The target is a TonB-dependent receptor from Pasteurellaceae, possibly a single domain of it.

Target sequence: MQKNILAVLFATVASFASAADLSATCKQYFSDIDEYVKAVPAEQSSMMKQQLDASKQQISAMPADTQEQACKQGIESLKQMKTMMPK

Starting nanobody, numbered sequentially along the chain: QVQLVESGGGLVQPGGSLRLSCAASGFISSFFSMGWYRQAPGKQRELVARFYRGGSTEYADSVKGRFTISGDNAKNTVYLQMNSLKPEDTAVYYCNAFGFRSDSGGLPSFYWGQGTQVTVSS

All structures and effects on binding here are computed predictions, not measurements.

## Variant 1

Binder Gly54 grazes target Gln44, Ser56 hydrogen-bonds to it, and Asn96 grazes target Met81. Would G54M, S56N and N96Q make a stronger or weaker candidate?

Result: Much weaker, by prediction. Met54 lies against target Glu43, Gln44 and Met47, Asn56 against Pro41, and Gln96 against Met81. These added contacts do not explain the loss.

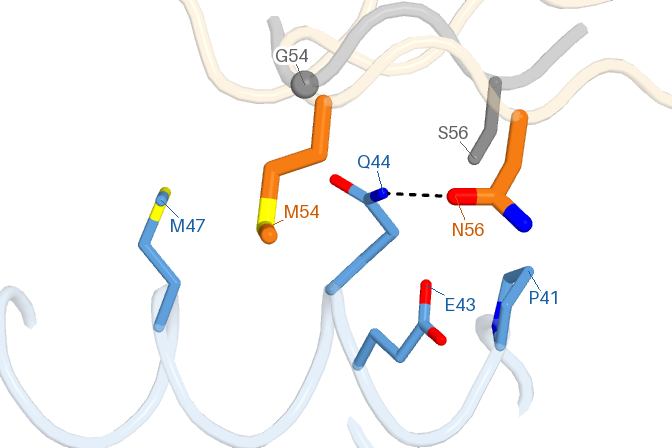
G54M and S56N near target Pro41, Gln44 and Met47, with old side chains gray, new ones orange and target residues blue. Each close-up shows one of several predicted models, with close polar atoms joined by dashes; the text counts only contacts that most of the models share.

## Variant 2

In CDR3, binder Phe110 rests on target Tyr36, Ser77, Leu78 and Met81. Does F110W improve, impair or maintain binding?

Result: It likely improves predicted binding, and becomes the reference, the design to beat. Trp110 keeps those contacts and a backbone hydrogen bond to target Ser77, adding Tyr29 and Ile33. The larger ring probably fills this hydrophobic space between helices better.

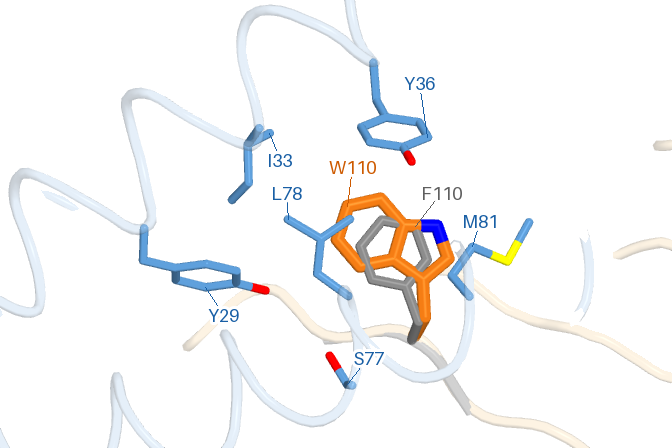
F110W among target Tyr29, Ile33, Tyr36 and Leu78.

## Variant 3

Binder Gly106 and Ser109 hydrogen-bond to target Ser55 and Ser77 respectively, while Leu107 meets target Tyr29, Ile59, Ala70 and Cys71. What is the net effect of G106S, L107V and S109K?

Result: A large predicted loss. The binder docks differently, with Val107 on target Ile33 and Leu52. No single change can be blamed.

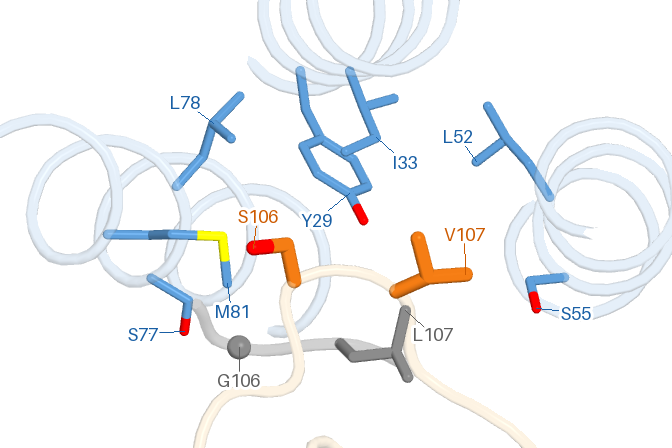
L107V and G106S near target Tyr29, Ile33 and Leu52, with the old binder overlaid on the new pose.

## Variant 4

Binder Ser56 bonds to target Gln44, Phe100 covers target Gln51, Leu52 and Ser55, and Pro108 sits among target Tyr29, Phe30, Ile33 and Leu52. Would S56N, F100I and P108W strengthen or weaken the candidate?

Result: It is predicted to be far weaker. Asn56 lacks the hydrogen bond, Ile100 makes no lasting contact, and Trp108 leaves target Phe30 and Ile33, perhaps too bulky for proline's niche.

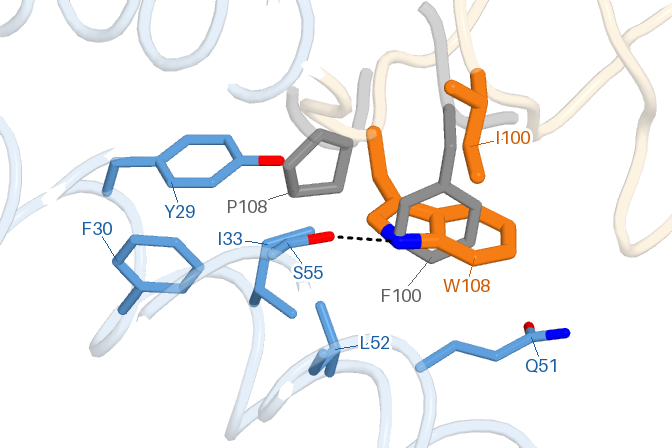
P108W and F100I near target Phe30, Gln51 and Leu52.

## Variant 5

Binder Leu107 and Trp110 occupy hydrophobic patches that share target Tyr29. Do L107I and W110F improve, impair or maintain binding?

Result: They likely impair it severely, and no reliable pose is predicted. Reverting to phenylalanine presumably surrenders the earlier gain, and isoleucine may add to the cost.

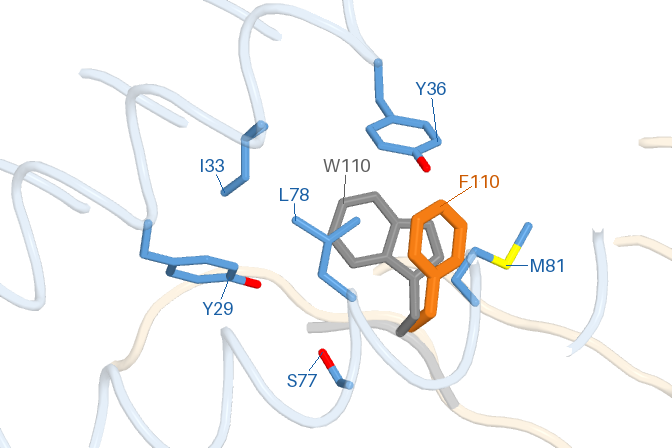
W110F, overlaid on the earlier pose, near target Tyr29, Ile33 and Tyr36.

## Variant 6

Binder Ser104 grazes target Ile59 and Met62, and Leu107 contacts target Tyr29, Ile59, Ala70 and Cys71. What is the net effect of S104P and L107V?

Result: A predicted gain, and both changes join the reference. Val107 keeps leucine's partners and adds target Phe30, while Pro104 stays peripheral. Valine may fit more snugly, or proline may steady the loop.

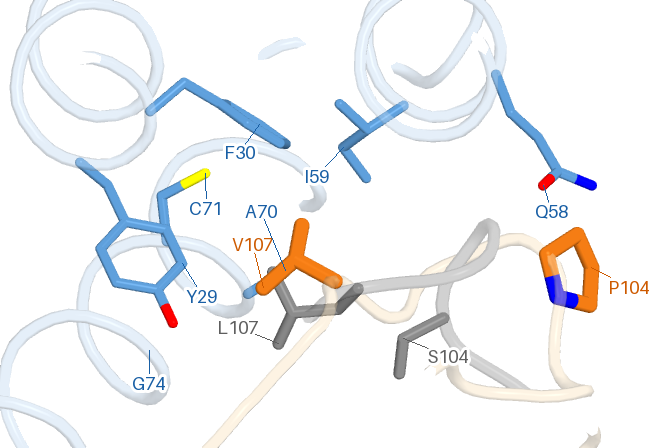
L107V and S104P near target Tyr29, Phe30 and Ile59.

## Variant 7

Binder Gly106 brushes target Ile59, and Ser109 brushes target Tyr29, Gly74 and Ser77. Would G106S and S109K make a stronger or weaker candidate?

Result: Neither; the prediction is about equivalent, so the reference stands. Ser106 makes only light contact, and Lys109 lies along target Gln73 and Gly74. Both sites seem to have spare room.

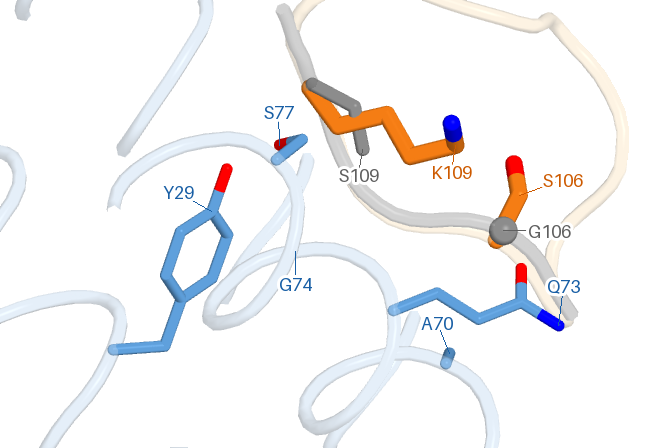
S109K and G106S near target Ala70, Gln73 and Gly74.

## Variant 8

Binder Ser109 only skims target Tyr29, Gly74 and Ser77. Does S109K alone improve, impair or maintain binding?

Result: It likely maintains predicted binding and is not kept. Lys109 reaches target Gln73, Gly74 and Ser77, none of which offers an opposite charge, perhaps explaining the lack of benefit.

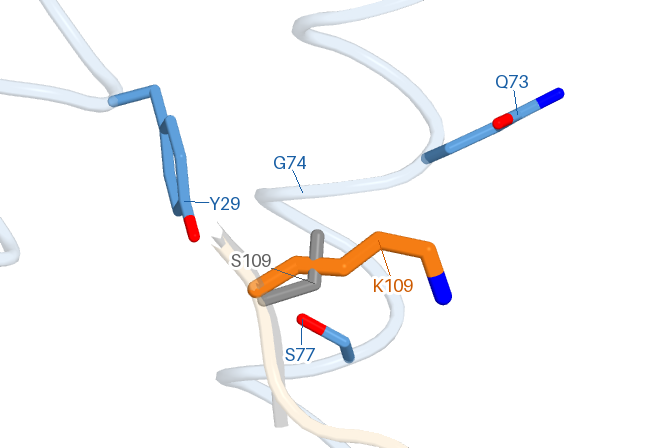
S109K beside target Gln73, Gly74 and Ser77.

## Variant 9

Binder Pro104 and Ser109 touch the target lightly, whereas Trp110 spans from target Tyr29, Ile33 and Tyr36 to Ser77, Leu78 and Met81. What is the net effect of P104A, S109Y and W110P?

Result: A large computed loss. The pose shifts, and although Tyr109 bonds to the backbone of target Ala70, Pro110 retains only target Ser77 and Met81. Losing the bridging ring is a plausible cause.

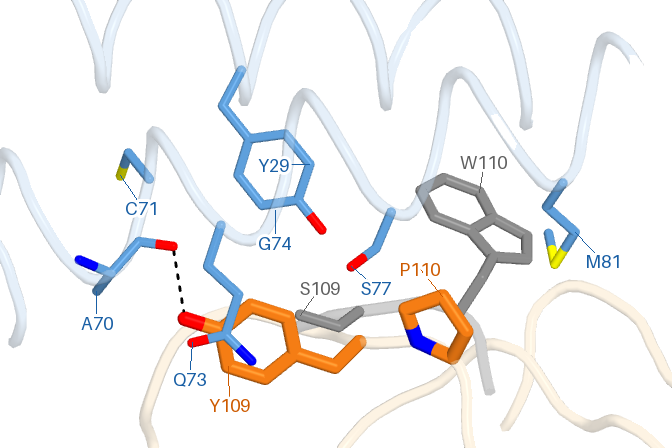
W110P and S109Y near target Ala70, Ser77 and Met81.

## Variant 10

The backbone of binder Gly54 bonds to target Gln44, and Trp110 lies between target Tyr36 and Leu78. Would G54S and W110F make a stronger or weaker candidate?

Result: Much weaker, as modelled. The binder shifts, losing that bond and moving Phe110 to target Gln58 and Met62. The smaller ring may anchor less well, though serine could also disturb CDR2.

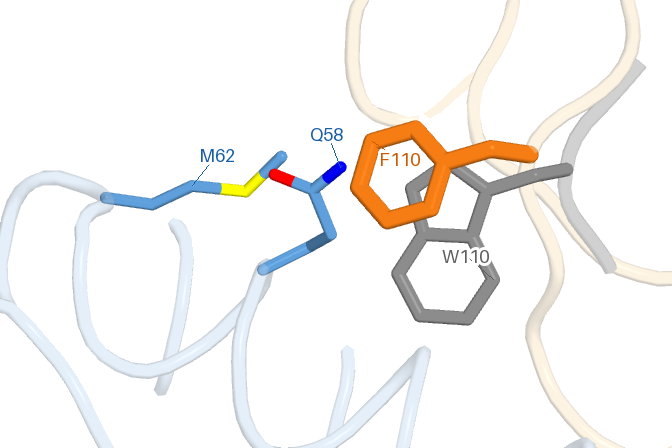
W110F near target Gln58 and Met62, with the old binder overlaid on the new pose.

## Variant 11

Binder Phe31 has no stable partner, Phe100 rests on target Gln51 and Leu52, and Gly106 skims target Ile59. Do F31Y, F100L and G106S improve, impair or maintain binding?

Result: They likely improve predicted binding, and all enter the reference. Leu100 meets target Ser55, while Tyr31 and Ser106 make little or no contact. Binder Phe32 moves onto target Gln51 and Leu52, possibly into room left by the smaller leucine, though no change is isolated.

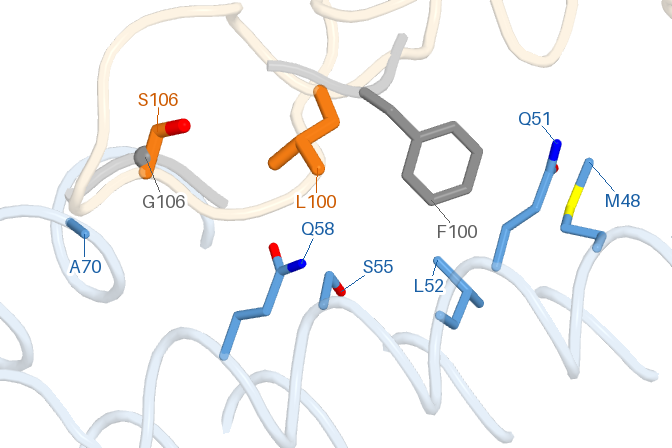
F100L and G106S near target Gln51, Leu52, Ser55 and Ala70.

## Variant 12

Binder Trp110 now contacts target Tyr36, Ser77, Leu78 and Met81. What is the net effect of W110I?

Result: A large predicted loss. Ile110 keeps the backbone bond but presses only against target Tyr36 and Leu78, and the pose shifts. Hydrophobicity alone seems insufficient without the broad ring.

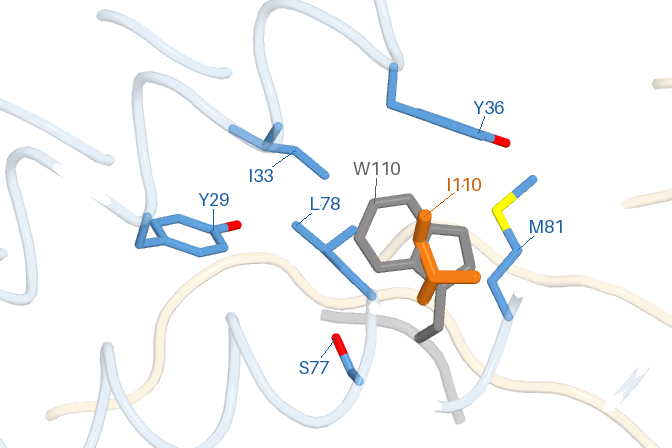
W110I among target Tyr36, Leu78 and Met81.

## Variant 13

Binder Leu100 leans on target Ser55. Would L100P make a stronger or weaker candidate?

Result: Far weaker, by prediction. Pro100 has no steady partner, the pose shifts, and binder Phe98 loses target Tyr36. Proline restricts the backbone and lacks an amide hydrogen, so it may distort CDR3.

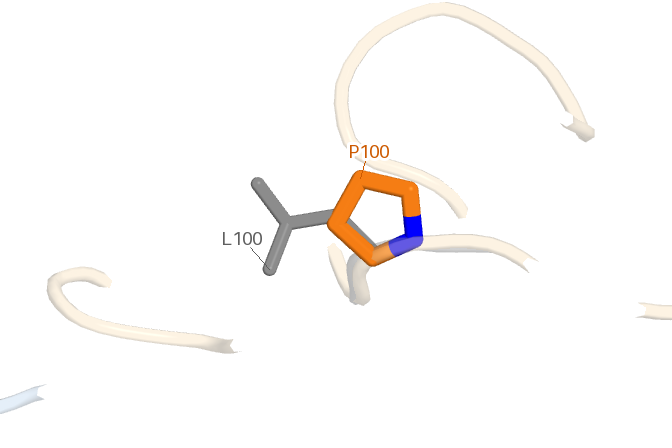
L100P, with the old binder overlaid on the new pose and no target residue close enough to draw.

## Variant 14

Binder Tyr52 covers target Val40, Pro41, Gln44 and Met48, Pro108 meets target Phe30, Leu52 and Ser55, and Ser109 skims target Gly74. Do Y52F, P108V and S109T improve, impair or maintain binding?

Result: They likely impair predicted binding. Phe52 loses target Met48 and Val108 loses target Phe30, while Thr109 stays peripheral. Either missing hydrophobic contact could matter.

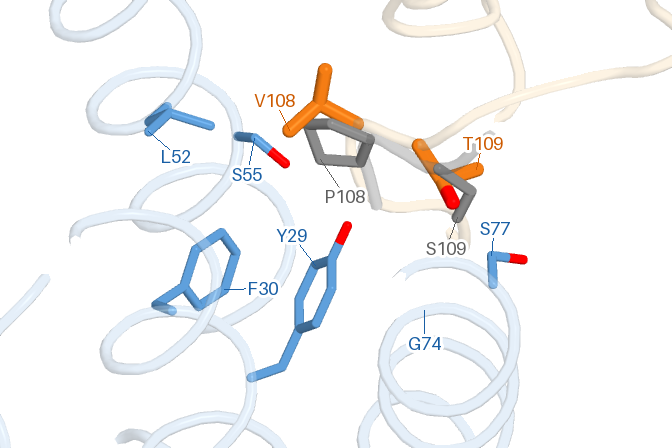
P108V and S109T near target Tyr29, Phe30 and Ser55.

## Variant 15

Binder Phe32 touches target Gln51 and Leu52, Tyr52 covers the patch around target Val40, and Asn96 meets target Met81. What is the net effect of F32W, Y52N and N96D?

Result: A large modelled loss. In a shifted pose, Trp32 reaches target Ile33, Tyr36, Val37 and Met48, but Asn52 and Asp96 largely disengage. The new packing apparently cannot compensate.

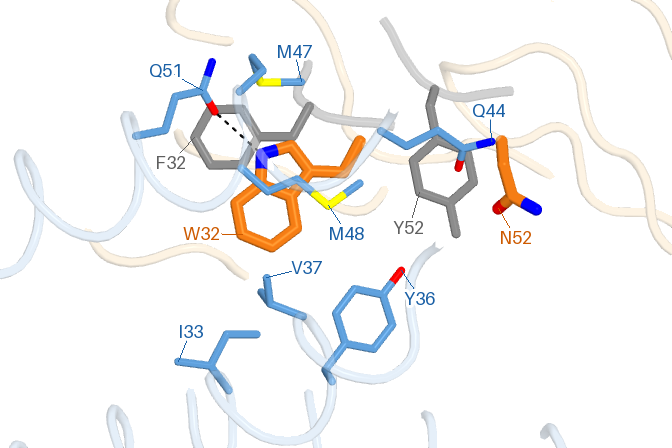
F32W and Y52N near target Tyr36, Gln44 and Met48.

## Variant 16

Binder Arg53 grazes target Gln44, and Ser109 grazes target Tyr29, Gly74 and Ser77. Would R53K and S109A make a stronger or weaker candidate?

Result: Neither; predicted binding is similar, and the reference stands. Both replacements also touch only lightly, suggesting that these side chains contribute little.

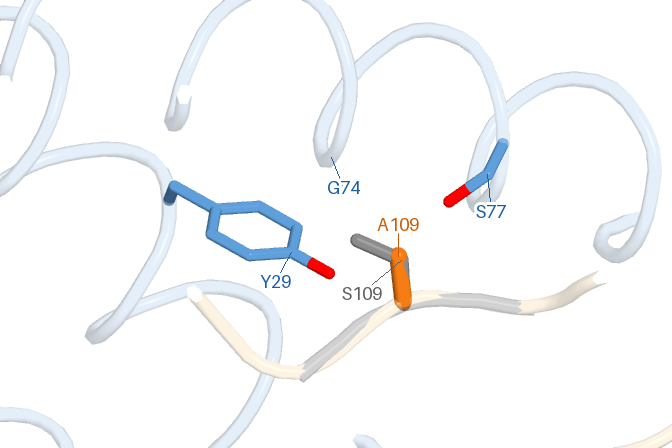
S109A near target Tyr29, Gly74 and Ser77.

## Variant 17

Binder Phe32 rests on target Gln51 and Leu52, Gly105 skims target Thr66, and Val107 fills the pocket containing target Phe30. Do F32H, G105N and V107I improve, impair or maintain binding?

Result: They are expected to impair it greatly. Asn105 settles on target Thr66, but His32 loses target Leu52, and both Ile107 and binder Pro108 lose target Phe30. The loop may sit less deeply.

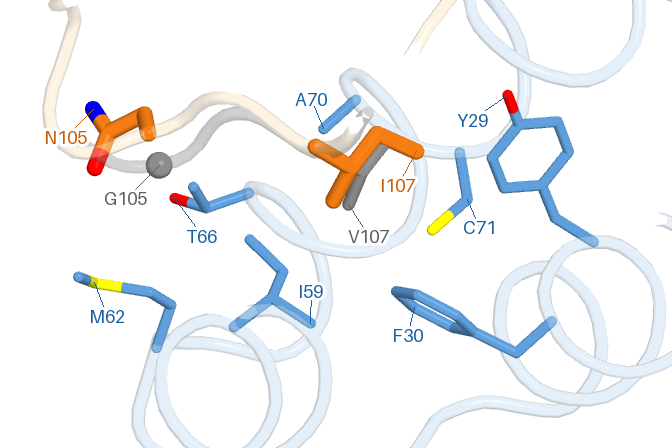
V107I and G105N near target Phe30, Ile59 and Thr66.

## Variant 18

Binder Tyr52, Ser56 and Glu58 surround target Pro41, with Ser56 also bonding to target Gln44. What is the net effect of Y52P, S56Y and E58Q?

Result: A predicted loss. Pro52 keeps only target Gln44, Tyr56 keeps only target Pro41, and Gln58 disengages. Reduced packing and the loss of CDR2's hydrogen bonds to Gln44 probably contribute.

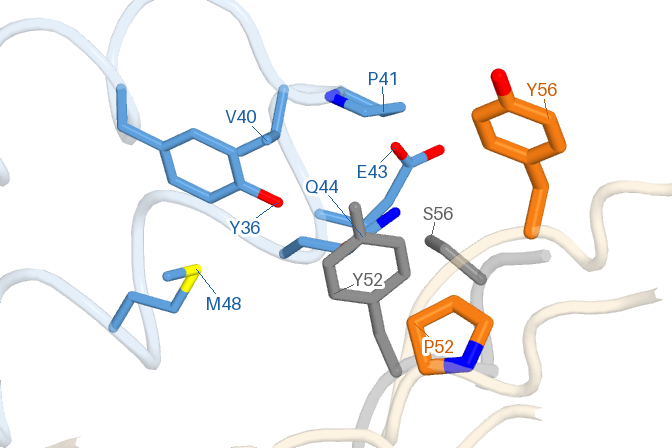
Y52P and S56Y near target Val40, Pro41 and Gln44.

## Variant 19

Binder Tyr52 contacts target Val40, Pro41, Gln44 and Met48, and Gly105 skims target Thr66. Would Y52W and G105E make a stronger or weaker candidate?

Result: Weaker, as computed. Trp52 trades target Pro41 for Tyr36, and Glu105 rests on target Thr66. The ring may fit less well, or the loop may need glycine's flexibility.

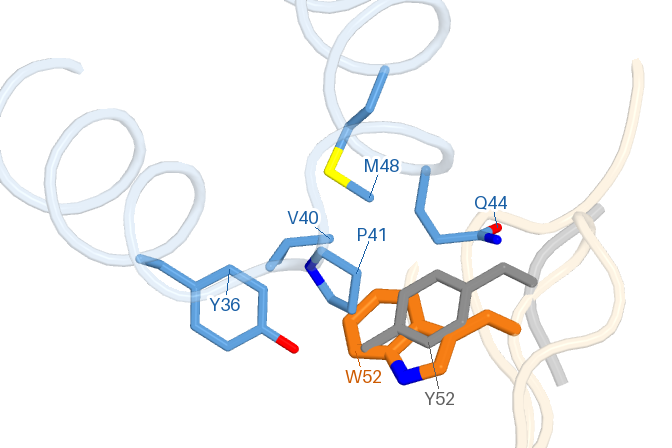
Y52W near target Tyr36, Val40 and Pro41.

## What does this target want from a binder?

The best design carries F31Y, F100L, S104P, G106S, L107V and F110W. It is predicted to bind far better than the start, with a confidently modelled interface.

Final sequence: QVQLVESGGGLVQPGGSLRLSCAASGFISSYFSMGWYRQAPGKQRELVARFYRGGSTEYADSVKGRFTISGDNAKNTVYLQMNSLKPEDTAVYYCNAFGLRSDPGSVPSWYWGQGTQVTVSS

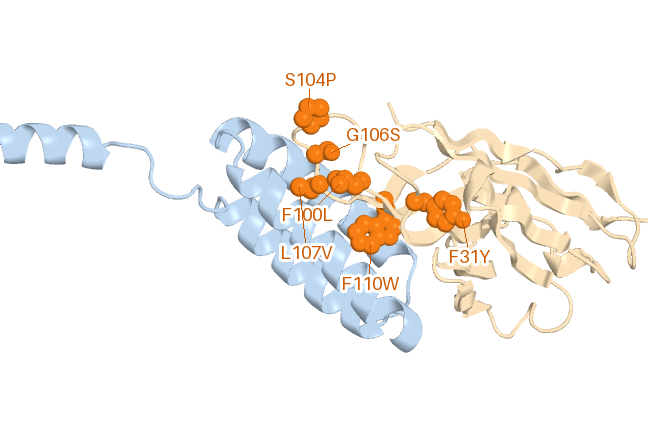
The final complex, with the target pale blue, the binder pale orange and changed side chains as orange spheres.

The predictions favor a hydrophobic CDR3 laid against the target's helices. The clearest preference is tryptophan at binder position 110, against target Tyr36, Leu78 and Met81. Evidence from combined changes supports compact Val107 and Pro108 by target Tyr29 and Phe30, and Leu100 with Phe32 along target Gln51 to Ser55. In CDR2, it supports Tyr52 over target Val40 and Pro41, with small Gly54 and Ser56 bonding to target Gln44. Binder Tyr37, Arg45, Phe98 and Trp112 also make contact but are never varied.

Binder position 109 tolerates lysine or alanine without predicted gain. The predictions disfavor shrinking Trp110, placing proline at 100, and the combinations that replace Phe32, Tyr52, Gly105 or Pro108 or put isoleucine at 107.